The binder covers a strand surface and the neighbouring helix of a DUF4783 domain-containing protein from Bacteroidota.

Target sequence: MVIRSMFSNKKTLFNSVAVFWVLSLMVLPQATQAQDQPTDSVDRIVVHALLNANADELSATFYEKIDLVLPKQKGMFSKSQSKFILMSFFREHKPESYVELSRNFSNGSKFVVGQLISGPHTYRICYLVKREEEQQVIYQFSIEE

The starting design is an antibody Fv: VH: QVQLVQSGAEVKKPGSSVKVSCKASGGTLRSDIISWVRQAPGQGLEWMGWIVDKFDLTNYAQKFQGRVIITADESSNTAYMELNSLKSEDTAVYYCAKVLLIKEPRYVYTNGPALDIWGQGTMVTVSS VL: DIVLTQTPLSLPVSLGDQASISCRSSQSLDDYYGNPGPHWYLQKPGQSPKLLIYKVSNRASGVPDRFSGSGSGTDFTLKISRVEAEDLGVYFCSQLRLSLGGTFGAGTKLELK

All structures and outcomes here are computed predictions, untested by experiment. Numbering runs sequentially along each chain, following no antibody scheme, and residues without a chain label are the target's. The parent is the best design so far.

## Variant 1

Heavy-chain T58 has no stable contact, heavy-chain K103 rests against I117, and light-chain Y32 meets R44 and R103. How do heavy-chain T58H and K103F with light-chain Y32N look for binding?

Very poor: predicted binding deteriorates sharply. Light-chain N32 keeps a backbone hydrogen bond to R44 and reaches T39, but losing the R103 and I117 contacts probably costs more.

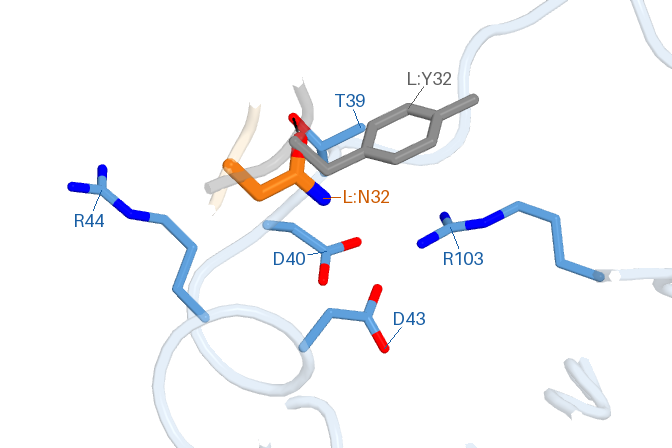
Light-chain Y32N near R44 and R103, with the old side chain gray, the new orange and target residues blue. The close-ups each come from a single predicted structure, whose polar contacts are dashed; the text goes by what most predictions agree on, which may be fewer bonds.

## Variant 2

Heavy-chain K54 hydrogen-bonds to T122's backbone, while heavy-chain F55 nestles among L101, Q115, Y123 and R124. Would you expect heavy-chain K54R and F55D to loosen the binder's hold?

Yes, the modelled hold loosens greatly. Heavy-chain R54 disengages, and heavy-chain D55's salt bridge with R124 apparently cannot replace broad aromatic packing.

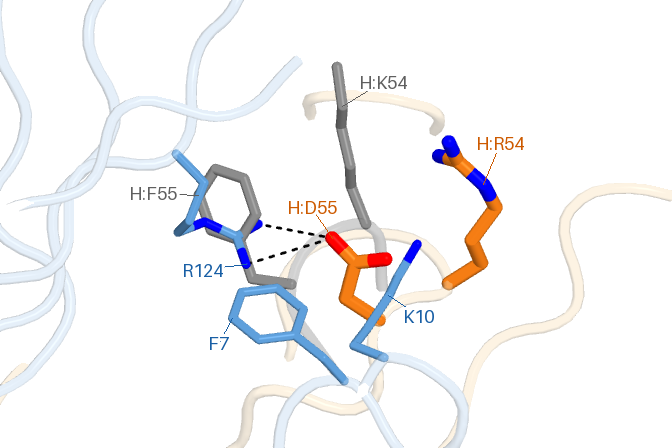
Heavy-chain F55D and K54R, shown with F7, K10 and R124.

## Variant 3

Heavy-chain Y107 grazes L51 and E96, heavy-chain T110 skims Y98 through E100, and heavy-chain T58 is unengaged. Are heavy-chain T58S, Y107P and T110Q neutral for binding?

No, they are predicted to be beneficial, and this variant becomes the parent. Heavy-chain P107 settles against L51, P95 and E96. Backbone hydrogen bonds join heavy-chain V108 to E96 and Y98, and heavy-chain Q110 to Y98. This strand-like pairing plausibly explains the gain, though no single mutation can be credited.

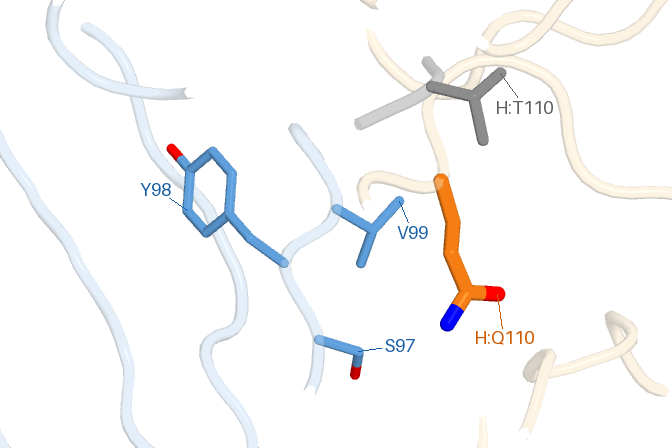
Heavy-chain T110Q beside S97, Y98 and V99.

## Variant 4

Heavy-chain D56 brushes F7 and S8, heavy-chain Y109 covers V47, Y98 and V99, and light-chain S99 hydrogen-bonds to E100 and L101. Do heavy-chain D56Q and Y109F with light-chain S99T favour binding or disfavour it?

They disfavour it in the prediction. Heavy-chain F109 moves to L51, and light-chain T99 stays in contact without those hydrogen bonds. Even conservative mutations seem able to upset this fit.

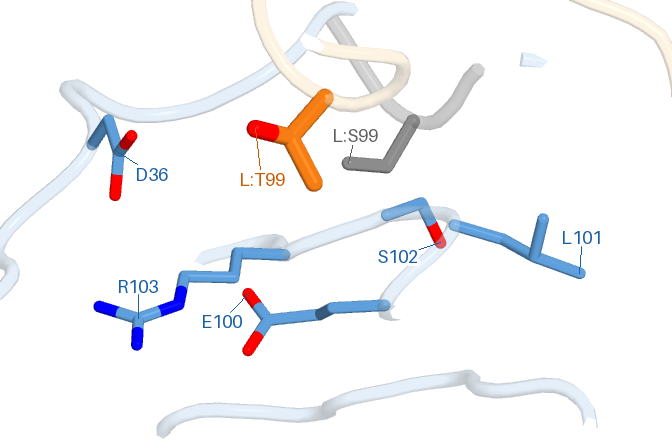
Light-chain S99T beside E100, L101 and S102.

## Variant 5

Heavy-chain S31 touches T122, heavy-chain F55 spans the patch between L101 and R124, and light-chain Y33 leans on R44 and V47. How do heavy-chain S31G and F55R with light-chain Y33T look?

Predicted binding is far worse. No reliable pose emerges, so contacts cannot explain it, although removing two aromatic rings is a plausible cause.

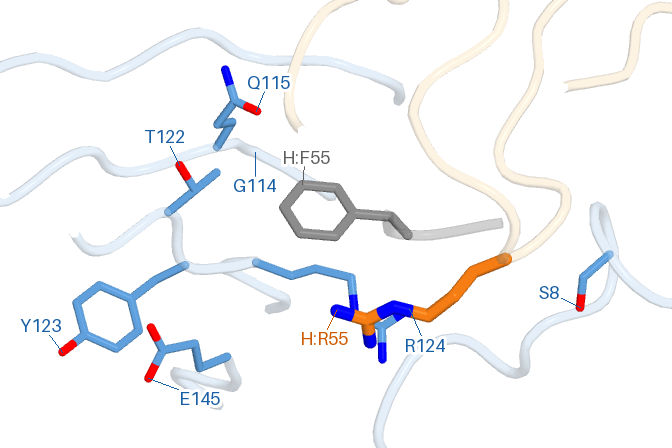
Heavy-chain F55R overlaid on the parent's pose, near Q115, Y123 and R124.

## Variant 6

Heavy-chain V108 pairs its backbone with E96 and Y98, whereas heavy-chain D56 only skims the target. Should heavy-chain D56Y and V108K loosen the hold?

Yes, the computed hold loosens. Heavy-chain Y56 finds no partner, and heavy-chain K108 merely grazes V47 and H48. The pairing disappears, perhaps because branched valine better supports an extended backbone.

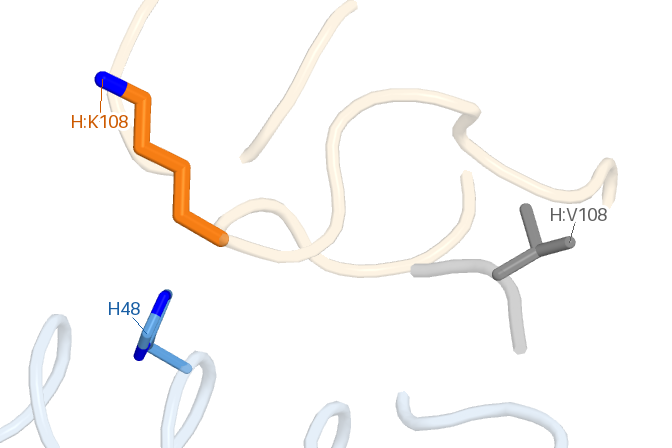
Heavy-chain V108K near H48.

## Variant 7

Heavy-chain F55 reaches L101, light-chain Y33 bridges R44 and V47, and light-chain L100 has no lasting contact. Is heavy-chain F55L with light-chain Y33T and L100E a neutral change?

No, it is predicted to be highly detrimental. Heavy-chain L55 retains Q115, T122 and R124 but loses L101 and Y123, while light-chain T33 keeps only V47. The smaller side chains probably cover too little surface.

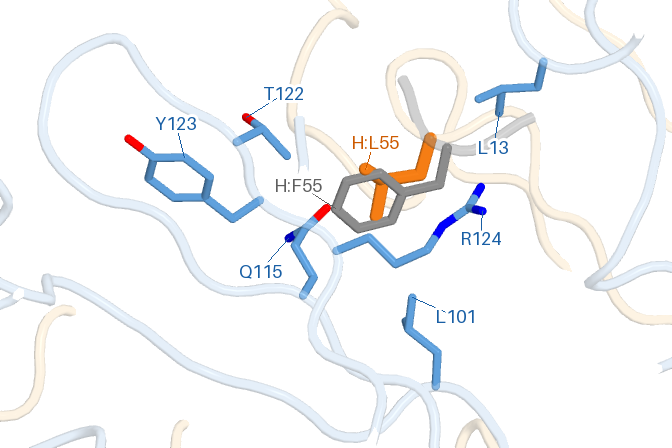
Heavy-chain F55L with L101, Q115 and R124.

## Variant 8

Heavy-chain S31 meets T122, heavy-chain R106 brushes E96, and light-chain Y32 lies against R44. Do heavy-chain S31V and R106K with light-chain Y32R favour binding or disfavour it?

They strongly disfavour modelled binding. Heavy-chain V31 only grazes Q115, heavy-chain K106 is unengaged, and light-chain R32 brings positive charge close to R44, suggesting repulsion.

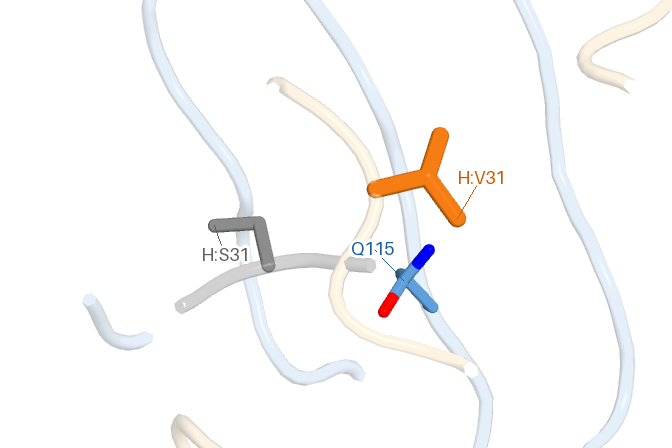
Heavy-chain S31V near Q115.

## Variant 9

Heavy-chain F55's contacts include L101 and Y123, and light-chain S99 hydrogen-bonds to E100 and L101. What is the outlook for heavy-chain F55L with light-chain S99H?

Poor, with a large predicted loss of binding. Leucine again misses L101 and Y123, neighbouring heavy-chain K54 again releases T122 and E145, and light-chain H99 lacks serine's hydrogen bonds. Either mutation could be responsible.

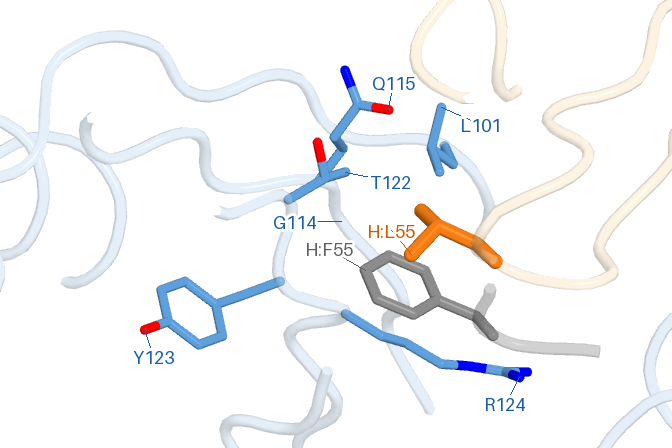
Heavy-chain F55L with L101, T122 and Y123.

## Variant 10

Heavy-chain D56 skims F7 and S8, and light-chain Y32 rests on R44. Would you expect heavy-chain D56L and light-chain Y32W to weaken the grip?

Yes, the predicted grip weakens markedly. Light-chain W32 contacts P38 instead, and heavy-chain P107 leaves L51, P95 and E96. The larger ring may push the binder out of alignment.

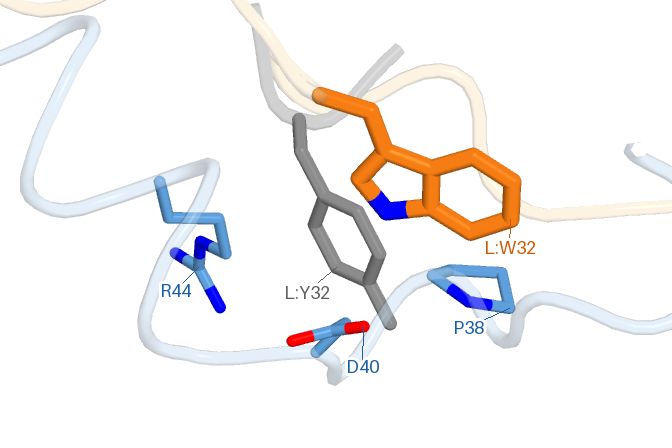
Light-chain Y32W near P38, D40 and R44.

## Variant 11

Heavy-chain L57 touches L101, light-chain Y33 covers R44 and V47, and light-chain L100 is unengaged. Is heavy-chain L57N with light-chain Y33R and L100F neutral?

No, computed binding suffers severely. Without a trustworthy pose, lost hydrophobic contact at L101 and repulsion from R44 remain guesses.

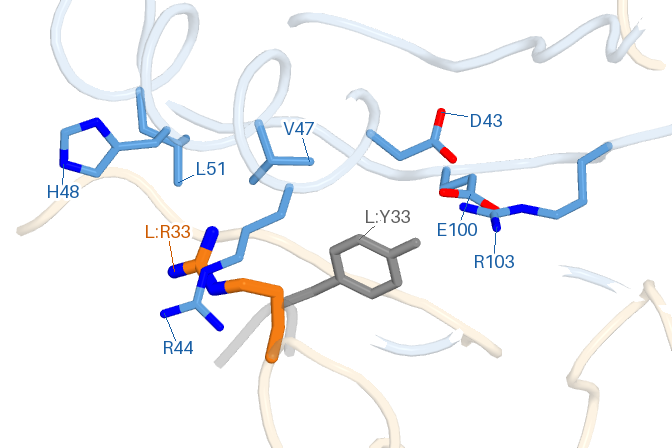
Light-chain Y33R with D43, R44 and V47.

## Variant 12

Heavy-chain D32 has no stable contact, while heavy-chain Q110 pairs with Y98's backbone and touches V99. Do heavy-chain D32L and Q110T help binding or hinder it?

They are predicted to hinder it. Heavy-chain L32 stays unengaged, and the restored threonine loses the pairing, only brushing L51. This supports a role for glutamine without isolating it.

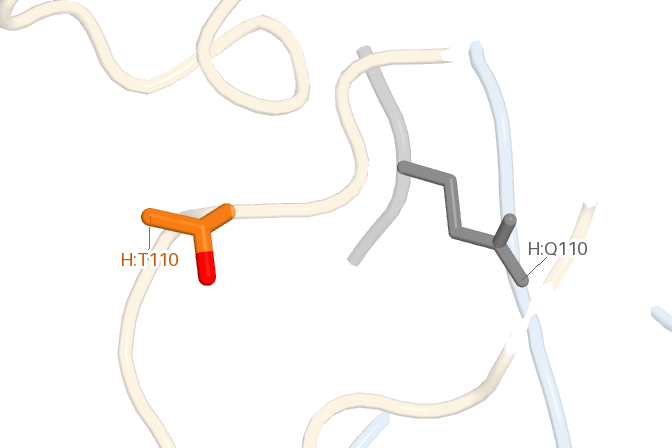
Heavy-chain Q110T, with no target residue close enough to draw.

## Variant 13

Heavy-chain D56 lightly touches F7 and S8, and light-chain P36 has no regular partner. How do heavy-chain D56S and light-chain P36T look for binding?

Promising: predicted binding improves, and this variant becomes the parent. The pose shifts, but neither new residue contacts the target consistently, so their contacts leave the gain unexplained.

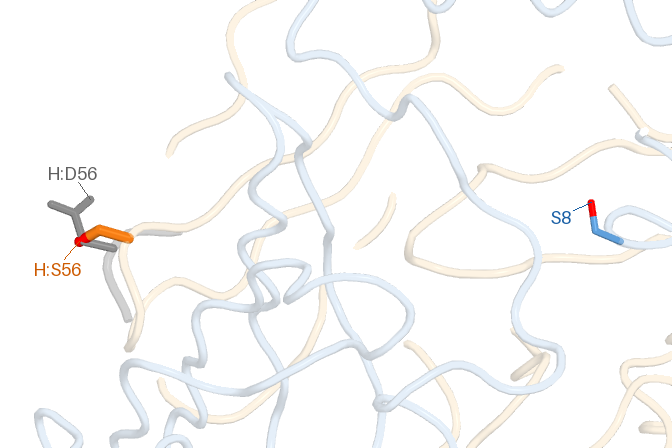
Heavy-chain D56S near S8.

## Variant 14

Heavy-chain L57 meets L101, light-chain Y32 meets R44, and light-chain L100 remains unengaged. Would heavy-chain L57I with light-chain Y32S and L100M loosen the hold?

Yes, the modelled hold is much looser. Light-chain S32 still touches R44 and light-chain M100 reaches Q37, but heavy-chain I57 trades L101 for R124, and light-chain L98 leaves V99. Poorer hydrophobic coverage is a likely cause.

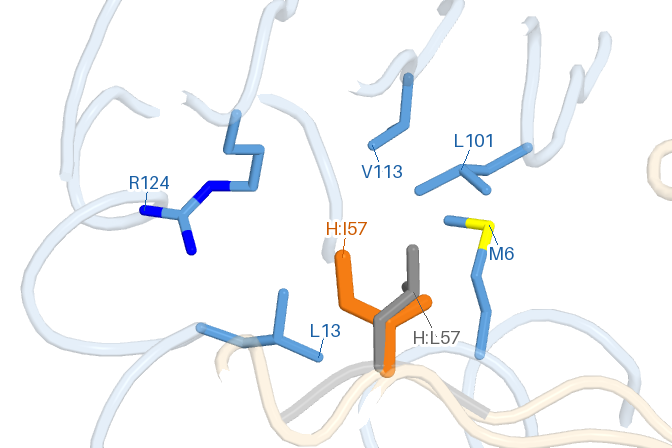
Heavy-chain L57I with L101, V113 and R124.

## Variant 15

Heavy-chain V108 pairs with E96 and Y98, heavy-chain Y109 covers V47, Y98 and V99, and light-chain Y32 touches R44. Are heavy-chain V108D and Y109H with light-chain Y32S neutral?

No, they are very detrimental to predicted binding. In a different pose, light-chain S32 hydrogen-bonds to R44, heavy-chain H109 meets H48, and heavy-chain D108 disengages. Losing the strand pairing probably contributes.

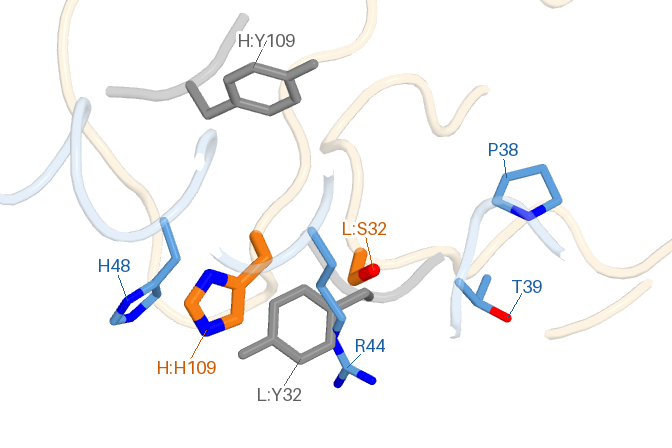
Heavy-chain Y109H and light-chain Y32S, shown with R44 and H48.

## Variant 16

Heavy-chain I33 grazes L101 and Q115, heavy-chain N59 is unengaged, and heavy-chain Q110 lies along S97, Y98 and V99. Do heavy-chain I33T, N59L and Q110W favour binding or disfavour it?

They heavily disfavour it in the prediction. No dependable pose shows why, though tryptophan may be too bulky beside the strand.

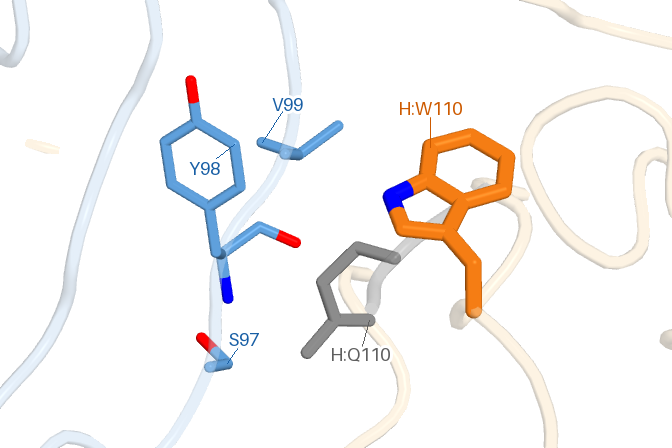
Heavy-chain Q110W overlaid on the parent's pose, beside S97, Y98 and V99.

## What this target wants

Variant 13 is the best design, with far better predicted binding than the start. It carries heavy-chain D56S, T58S, Y107P and T110Q, plus light-chain P36T.

Final sequence: VH: QVQLVQSGAEVKKPGSSVKVSCKASGGTLRSDIISWVRQAPGQGLEWMGWIVDKFSLSNYAQKFQGRVIITADESSNTAYMELNSLKSEDTAVYYCAKVLLIKEPRPVYQNGPALDIWGQGTMVTVSS VL: DIVLTQTPLSLPVSLGDQASISCRSSQSLDDYYGNTGPHWYLQKPGQSPKLLIYKVSNRASGVPDRFSGSGSGTDFTLKISRVEAEDLGVYFCSQLRLSLGGTFGAGTKLELK

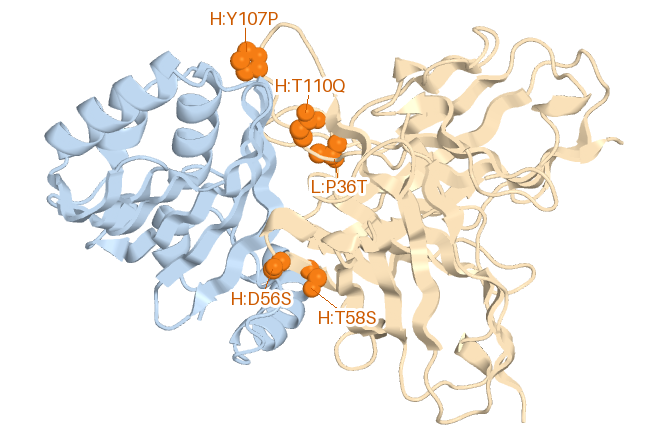
The final complex, with the target pale blue, the binder pale orange and mutated side chains as orange spheres.

The predictions favour a heavy-chain loop running along the target's E96 to E100 strand. Heavy-chain P107 supplies compact packing, heavy-chain V108 and Q110 provide backbone pairing, and heavy-chain Y109 covers V47, Y98 and V99 while hydrogen-bonding to E100's backbone.

They also favour hydrophobic cover for L101 from heavy-chain W50, V52, F55 and L57 and light-chain L98. Aromatic light-chain Y32 and Y33 suit the helix at R44, and small light-chain S99 fits beside E100 and S102.

Every variant combines mutations, so individual preferences remain inferences. Still, the predictions argue against replacing heavy-chain F55 or either of those light-chain tyrosines, placing positive charge beside R44, or putting charged or bulky side chains at the loop's backbone-pairing positions.